# Nanobody design against a ribosomal subunit interface protein

The target was a ribosomal subunit interface protein from the Bacteroidota/Chlorobiota group.

Target sequence: MQQPRITARQFDASDGLRAHIAKQMGSLDRLYDGIHDPRVVLAEQSGSKRAEVALRVYRQTLTASAEASSHESAVDEAVRQMRRRVLRYKARLRRK

Starting nanobody, numbered sequentially along the chain: QVQLQESGGGLVQPGGSLRLSCAASGRTSSSSWMGWFRQAPGKGREFVASIHIIFDITDYTDSVKGRFTISRDNAKNTMYLQMNNLKPEDTATYYCARPVSITSASLPDAEVHWGQGTQVTVSS

Predicted structure:
Amino acid sequence: MQQPRITARQFDASDGLRAHIAKQMGSLDRLYDGIHDPRVVLAEQSGSKRAEVALRVYRQTLTASAEASSHESAVDEAVRQMRRRVLRYKARLRRK
Amino acid sequence: QVQLQESGGGLVQPGGSLRLSCAASGRTSSSSWMGWFRQAPGKGREFVASIHIIFDITDYTDSVKGRFTISRDNAKNTMYLQMNNLKPEDTATYYCARPVSITSASLPDAEVHWGQGTQVTVSS
Repeated sequence: MQQPRITARQFDASDGLRAHIAKQMGSLDRLYDGIHDPRVVLAEQSGSKRAEVALRVYRQTLTASAEASSHESAVDEAVRQMRRRVLRYKARLRRK
Repeated sequence: QVQLQESGGGLVQPGGSLRLSCAASGRTSSSSWMGWFRQAPGKGREFVASIHIIFDITDYTDSVKGRFTISRDNAKNTMYLQMNNLKPEDTATYYCARPVSITSASLPDAEVHWGQGTQVTVSS
């Protein structure tokens, strides 16, 4: 499993948060084994926590983002959205 | 709400260059994608280029690849489209756009914030 590159803007992400992100992003590997270069950016804007996620797949990069009351919840929602995008991408690859 | 203002359009000869600007103000959209669309008379709006403002991932429609470059300036909250080697078929009203929802670079069925448009005319 590839370790995601995690950037926390203007704060230090705890070891617990980093482990949570690695677990959530790592869960995507079981959907499709062609995932590369996982990236996560964490930010805060106007009191909301924001997570931006990106993955490289064949010939494109998939992205998702979410806002929540905590960075953990924002990551969870962004990964849920990314799961849908990975599944849609995989379905298009199987279509002939 | 997000307000988008385009500028930089004009009349230019074939082979010429223009740089379009899109200044954004107001509340931040939940989507981190911004893009350029264009609409020629009698046609629908078509995708031109997009950029992800966090990851700087870019995408272009095939007809402009190698000629157009999308970029942004975070400090000024401004997106740019550098258009080189312009052709008559590039003539259109150009709109900047910012999707409201968290979607891909292509325009979703979800709400999109549009600018007012700037005219680009390529003719001798």

All structures and outcomes here were computed, and no affinity was measured.

## Ser29→Asp/Ile54→Thr/Phe55→Leu

In the nanobody's CDR1 loop, Ser29 grazed target Arg50. In CDR2, Ile54 lay against target Val41 and Glu52, while Phe55 covered the strand residues Arg39, Val41, Glu52, Val53 and Ala54.

Replacing all three left predicted binding far weaker, with no reliable pose. Thr and Leu offer less nonpolar surface than the originals, a plausible cause, though Asp29 may have contributed.

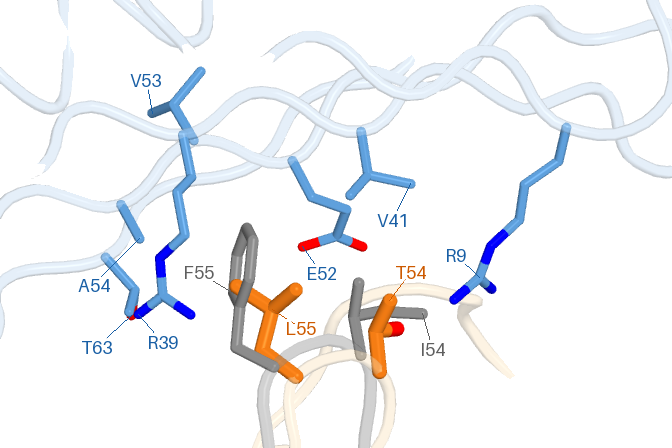
Phe55→Leu and Ile54→Thr overlaid on the earlier pose, with old side chains gray, new ones orange and target residues, including Arg39, Val41 and Glu52, blue. Dashes in these pictures mark polar contacts in a single prediction; some don't hold up in repeat predictions, and the text doesn't count them.

## Ile54→Trp/Phe55→Leu/Ile57→Glu

This candidate changed the same CDR2 pair along with Ile57, which rested on target Thr61.

It came out far behind the starting design in the prediction and could not be placed confidently. Added bulk at 54, a missing ring at 55 or a charge at 57 could each have disturbed the fit.

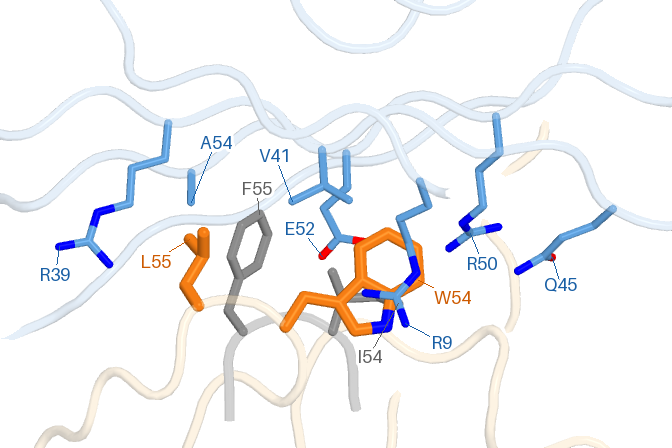
Phe55→Leu and Ile54→Trp near target Arg39, Val41 and Glu52.

## Ile102→Leu

In CDR3, Ile102 leaned on target Ala64 and Ser65, and its backbone hydrogen-bonded to Arg85 on a target helix.

Predicted binding was essentially unchanged, and the starting design stayed the running best. Leu only brushed target Ser65 and Gln81, so the contacts did not explain the tie.

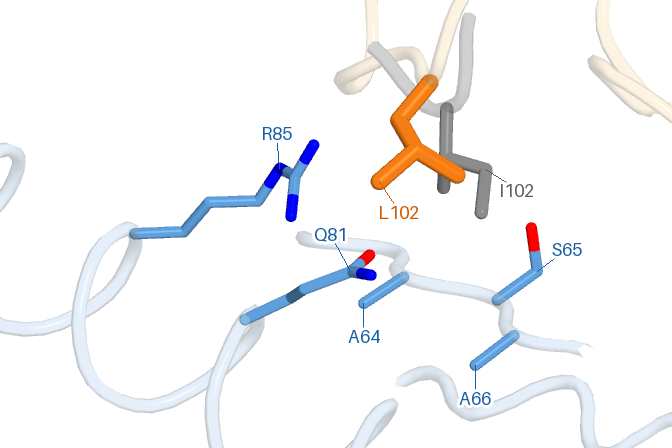
Ile102→Leu with target Ala64, Ser65, Gln81 and Arg85.

## Ile57→Asn

Here only Ile57, the CDR2 residue against target Thr61, was replaced.

The change was predicted to weaken binding sharply, and no dependable pose emerged. A polar amide probably could not reproduce the fit of isoleucine's branched hydrocarbon against the threonine.

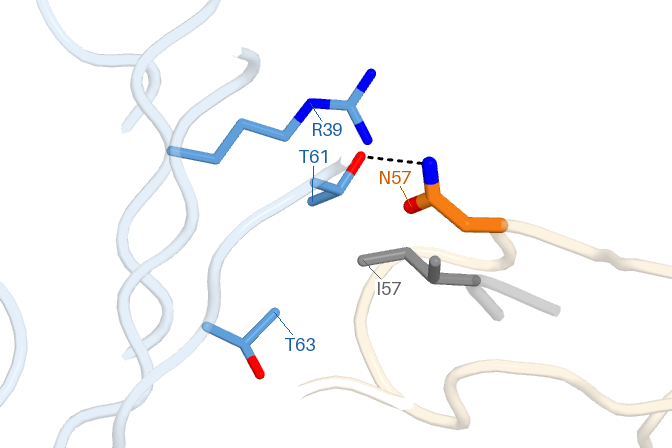
Ile57→Asn beside target Arg39, Thr61 and Thr63.

## Ser32→Val

Ser32 in CDR1 formed hydrogen bonds with target Arg50 and Glu52.

With Val there, predicted binding was much weaker and the pose uncertain. Val lacks a hydroxyl and branches close to the backbone, so lost bonding, crowding or both may have been responsible.

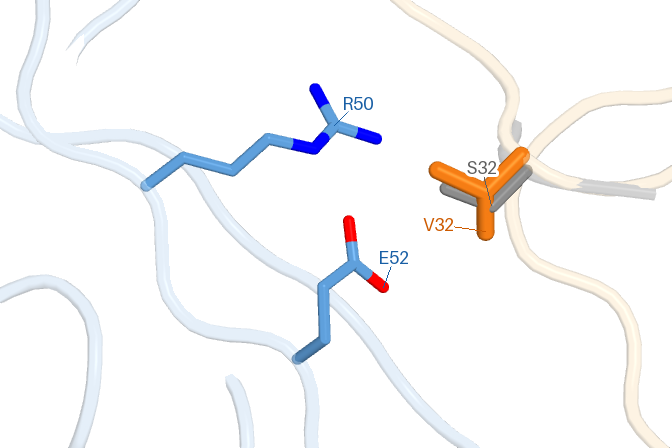
Ser32→Val with target Arg50 and Glu52.

## Ser32→Tyr/His52→Arg/Ile54→Glu

Ser32 was replaced again, now with two CDR2 residues: His52, which sat against target Thr63, and Ile54, which met target Val41 and Glu52.

This candidate fell far behind in the prediction, without a trustworthy pose. Tyr and Arg need more room, and Glu54 would bring a negative charge near target Glu52. Their effects could not be separated.

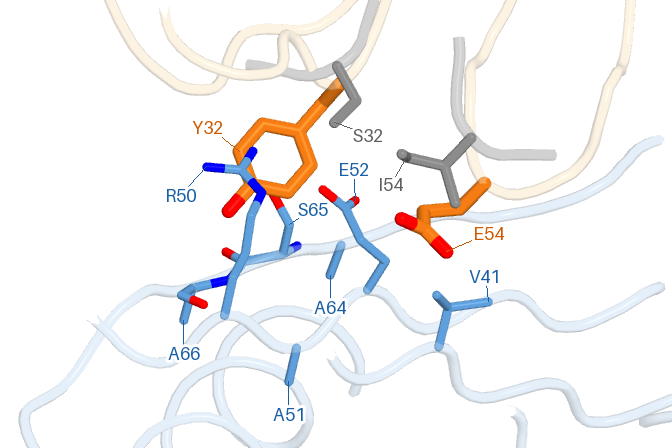
Ser32→Tyr and Ile54→Glu overlaid on the earlier pose, near target Val41, Arg50 and Glu52.

## Ile102→Lys

A long, positively charged side chain replaced Ile102, the CDR3 residue that touched target Ala64, Ser65 and Arg85.

Predicted binding was stronger, and this became the running best. Lys102 formed a salt bridge with target Glu67 and a backbone hydrogen bond to Arg50. Elsewhere, nanobody Ala105 settled against target Arg85, while Ser32 lost its bond to Arg50. The new charge pairing was a likely source of the gain.

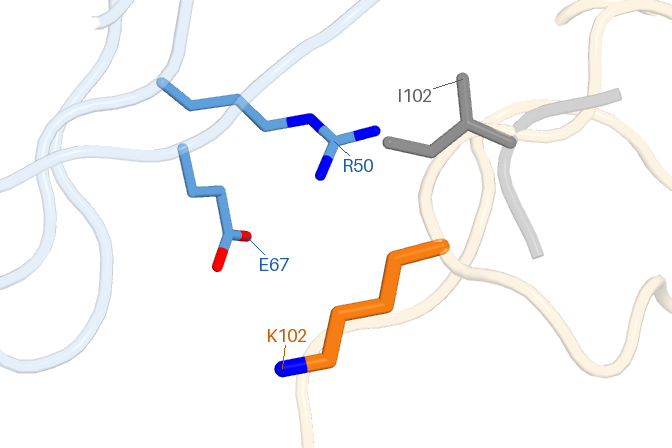
Ile102→Lys with target Arg50 and Glu67, the old binder overlaid on the new pose.

## Ser32→Pro/Ile54→Val/Thr103→Asn

In the Lys102 design, Ser32 bonded to target Glu52, Ile54 touched target Val41 and Glu52, and Thr103 in CDR3 lay against target Ser65.

Replacing them made little difference to predicted binding, so none of the changes was kept. Val54 preserved isoleucine's contacts, Pro32 skimmed target Arg50, Glu52 and Ser65, and the Asn103 backbone bonded to target Arg85. Nanobody Ser29 lost a hydrogen bond to target Glu67. Gains and losses may have cancelled, but a hydroxyl at 32 was evidently dispensable in this combination.

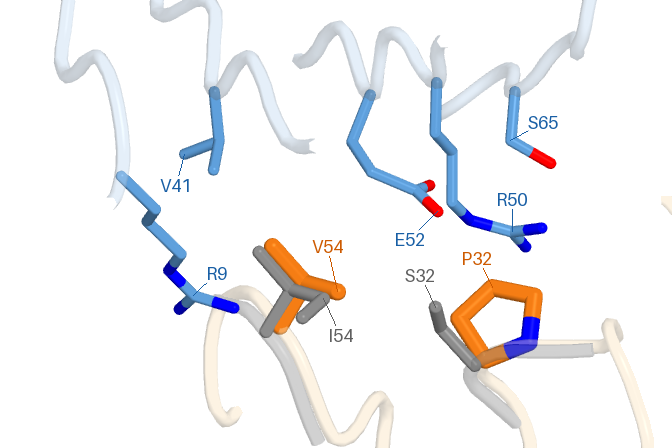
Ile54→Val and Ser32→Pro with target Val41, Arg50, Glu52 and Ser65.

## Ser31→Asn/Ser32→Gly/Thr103→Val

Ser31 in CDR1 made only glancing contact with target Arg50. It was replaced along with Ser32, bonded to target Glu52, and Thr103, next to target Ser65.

The prediction put this candidate far behind the Lys102 design and gave no credible pose. Gly may have loosened CDR1, and Val removed a polar group from CDR3, but neither was isolated here.

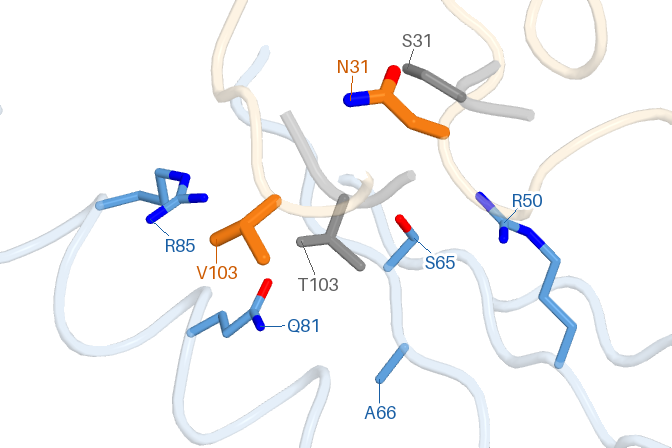
Thr103→Val and Ser31→Asn overlaid on the earlier pose, near target Arg50, Ser65 and Gln81.

## Phe55→Thr/Lys102→Arg/Ala105→Gly

Phe55 covered the target patch around Val41, and Lys102 paired with target Glu67. Ala105 in CDR3 touched target Arg85 and bonded through its backbone to target Thr63.

Together the replacements were predicted to weaken binding greatly, leaving the pose unresolved. Arg kept the positive charge, so the lost ring at 55 and lost methyl at 105 seemed likelier causes.

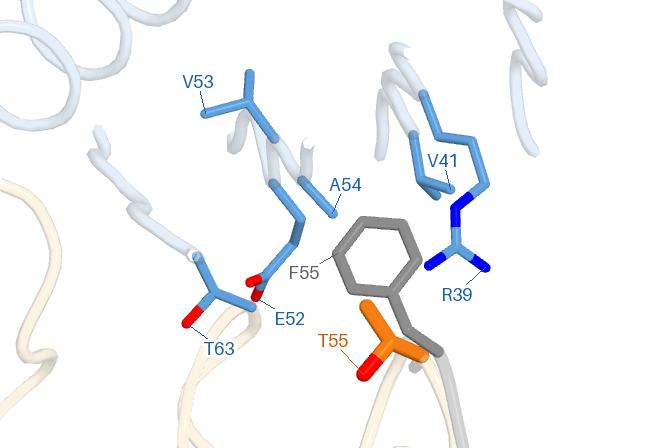
Phe55→Thr overlaid on the earlier pose, with target Arg39, Val41, Glu52 and Ala54.

## Ile54→Val/Phe55→Leu/Ala105→Pro

This candidate trimmed both CDR2 residues over target Val41 and put proline in place of Ala105, which contacted target Thr63 and Arg85.

Predicted binding was far weaker, with no convincing placement. Val54 had been tolerated earlier, which pointed toward Leu55 or Pro105. Proline stiffens a loop and has no backbone NH to donate a hydrogen bond.

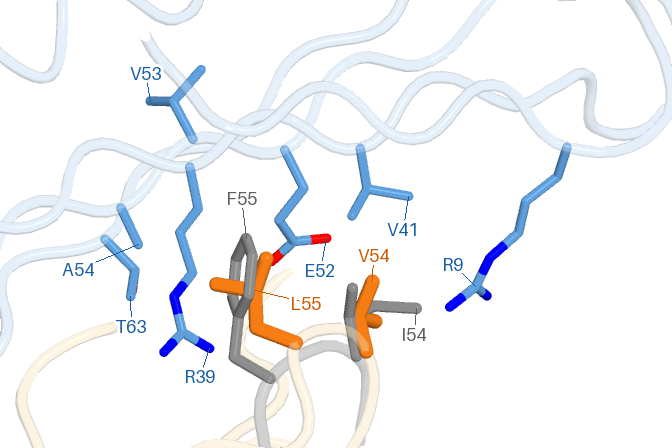
Phe55→Leu and Ile54→Val near target Arg39, Val41 and Glu52.

## Lys102→Ile/Thr103→Asn/Ser104→Ala

Three consecutive CDR3 residues changed. Lys102 had bonded to target Arg50 and Glu67, Thr103 had touched target Ser65, and Ser104 had no lasting target contact.

The candidate came out far ahead in the prediction and became the running best. The restored Ile102 lay across target Arg50, Ser65, Ala66 and Glu67. Asn103 nestled against target Gln81 and hydrogen-bonded to it, while its backbone bonded to Arg85. Ala104 grazed target Arg85, and Ser32 regained its bond to target Arg50.

Gripping both strand and helix apparently outweighed the lost salt bridge. Because the starting design also had Ile102, the advance over it came from Asn103, Ala104 or both.

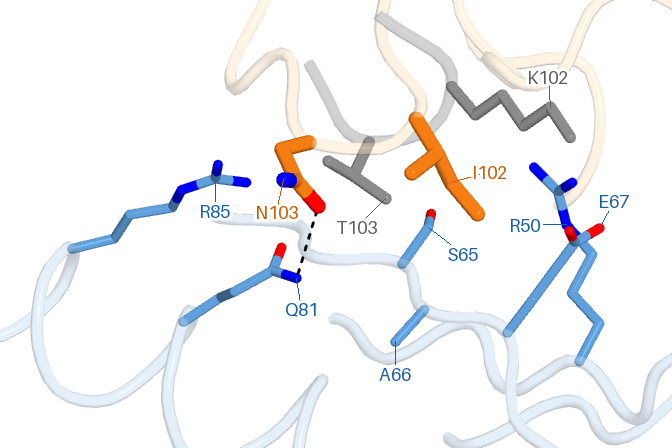
Lys102→Ile and Thr103→Asn with target Arg50, Ser65, Ala66, Glu67, Gln81 and Arg85.

## Ile102→Leu/Asn103→Asp/Val112→Tyr

Ile102 now spanned target Arg50 and Ser65 through Glu67, and Asn103 held target Gln81 and Arg85. Val112, later in CDR3, had no persistent contact.

Predicted binding was weaker than for the running best. Leu102 no longer reached target Arg50, and Asp103 lost the hydrogen bond to Gln81 while keeping the other contacts. Tyr112 stayed clear of the target. Either loss could have mattered; unlike Asn, a charged Asp side chain cannot donate a hydrogen bond.

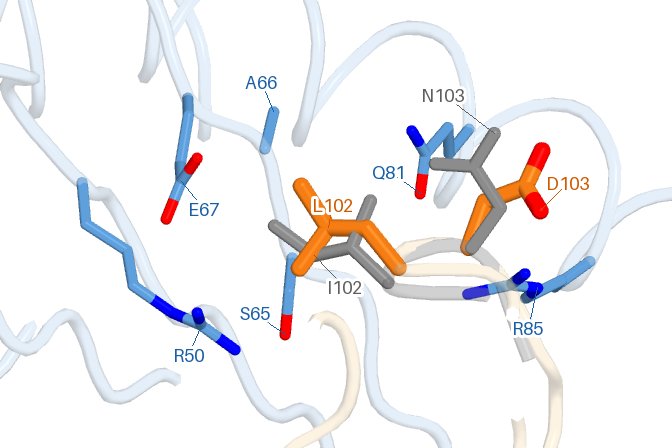
Ile102→Leu and Asn103→Asp with target Arg50, Glu67, Gln81 and Arg85.

## Ser32→Thr

Thr added just a methyl group to Ser32, which was again bonded to target Arg50 and Glu52.

That was predicted to weaken binding severely, and the pose became unreliable. Since the hydroxyl remained, shape was the likelier problem. Thr and Val both branch at the beta carbon, whereas the Pro tolerated earlier does not.

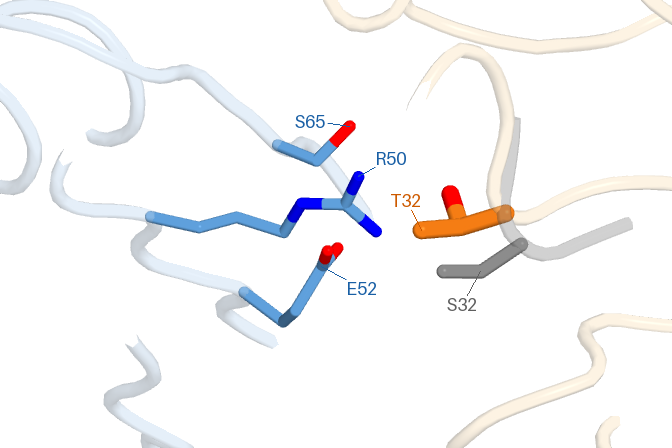
Ser32→Thr with target Arg50, Glu52 and Ser65.

## Asn103→Val

This candidate exchanged Asn103, the partner of target Gln81 and Arg85, for a nonpolar residue.

It landed far behind in the prediction, with no settled pose. Val cannot hydrogen-bond to Gln81 through its side chain. Similarly shaped Thr had supported a pose in earlier designs, suggesting that polarity mattered here.

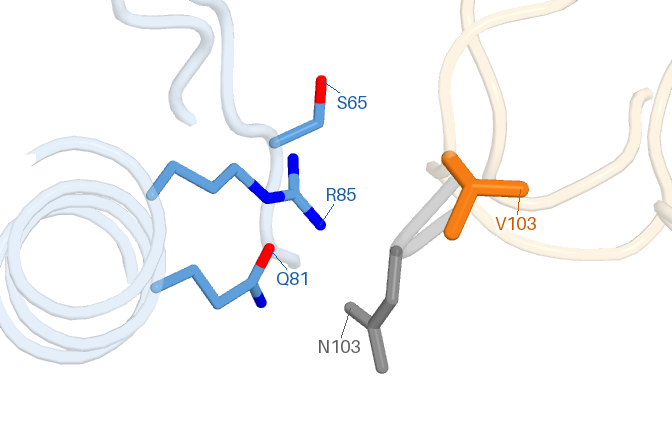
Asn103→Val overlaid on the earlier pose, with target Ser65, Gln81 and Arg85.

## Ile57→Trp

A large aromatic side chain took the place of Ile57 beside target Thr61.

Predicted binding was much weaker, and the nanobody could not be positioned with confidence. Taken with the Asn result, this suggested that the site needed both nonpolar character and a compact shape.

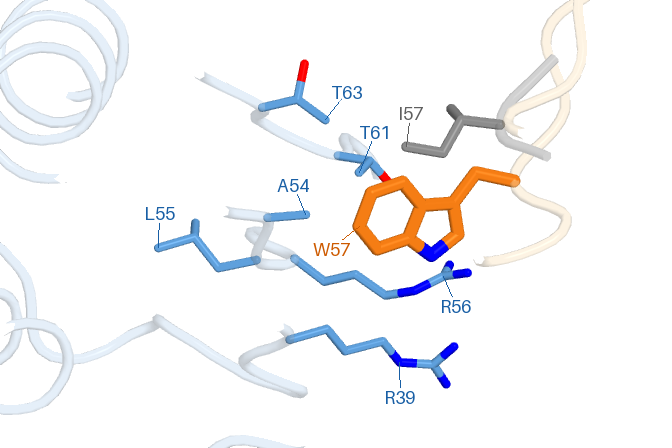
Ile57→Trp near target Arg39, Arg56, Thr61 and Thr63.

## Ser30→Asn

Ser30 in CDR1 hydrogen-bonded to target Arg50 through its backbone.

The candidate came out level in the prediction and was not carried forward. Asn30 made the same bond, probably because that contact depended little on the side chain.

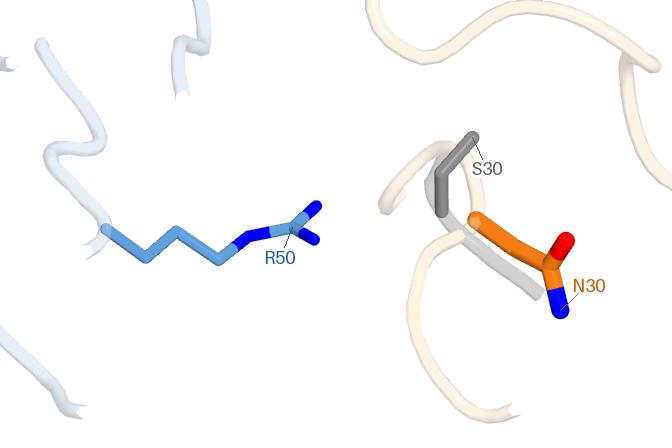
Ser30→Asn with target Arg50.

## Phe55→Leu/Ile57→Leu/Ala104→Thr

Phe55 lay over the target's Val41 patch, Ile57 met target Thr61, and Ala104 lightly touched target Arg85.

Although fairly conservative, these replacements left predicted binding far weaker and the pose in doubt. Every candidate lacking Phe55 had fared this way, suggesting that its flat ring mattered, but it was never replaced alone.

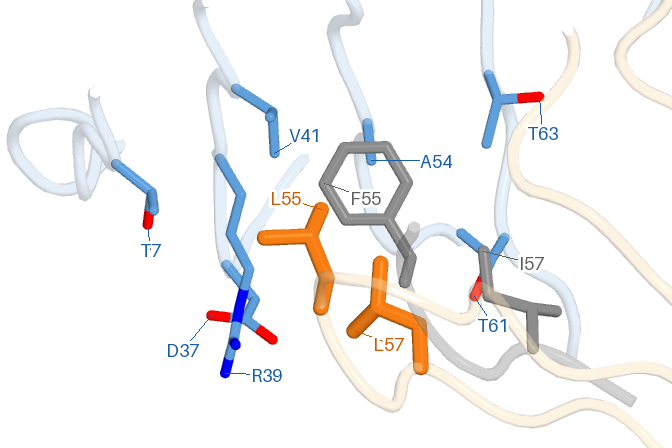
Phe55→Leu and Ile57→Leu with target Arg39, Val41, Ala54, Thr61 and Thr63.

## The final design

The best design overall came from Lys102→Ile/Thr103→Asn/Ser104→Ala and differed from the start only by Thr103→Asn/Ser104→Ala. Its predicted binding was far stronger, and its interface was modelled with confidence.

Final sequence: QVQLQESGGGLVQPGGSLRLSCAASGRTSSSSWMGWFRQAPGKGREFVASIHIIFDITDYTDSVKGRFTISRDNAKNTMYLQMNNLKPEDTATYYCARPVSINAASLPDAEVHWGQGTQVTVSS

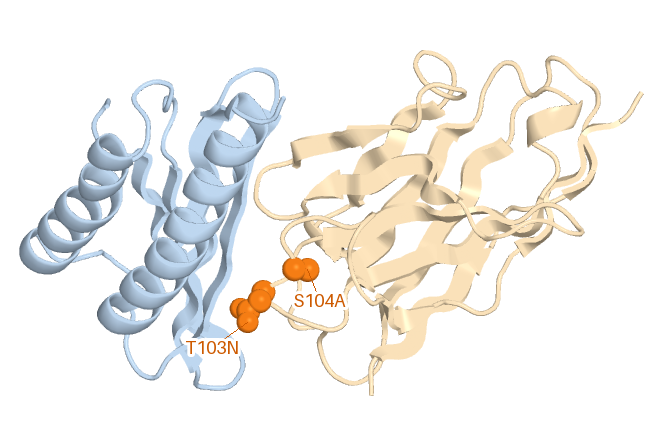
The final complex, with the target pale blue, the nanobody pale orange and side chains that differ from the start as orange spheres.

## What the target wants from a binder

On the target's strands, the predictions favored closely fitting nonpolar side chains from CDR2: Phe55 over Arg39, Val41 and Glu52 through Ala54, Ile or perhaps Val at 54, and Ile57 against Thr61. Nanobody His52 and Trp33 both met target Thr63, though neither was tested alone. In CDR1, they favored a small Ser32 bonding to target Arg50 and Glu52, while position 30 accepted Ser or Asn.

In CDR3, the favored combination was Ile102 across target Arg50 and Ser65 through Glu67, a neutral amide at 103 bonding to target Gln81, and small alanines at 104 and 105 beside target Arg85. Lys102 offered an alternative through its salt bridge, for a smaller predicted gain.

The predictions argued against Val or Thr at 32, Asn or Trp at 57, and Val at 103. On the less direct evidence of combined replacements, they also argued against giving up the aromatic ring at 55.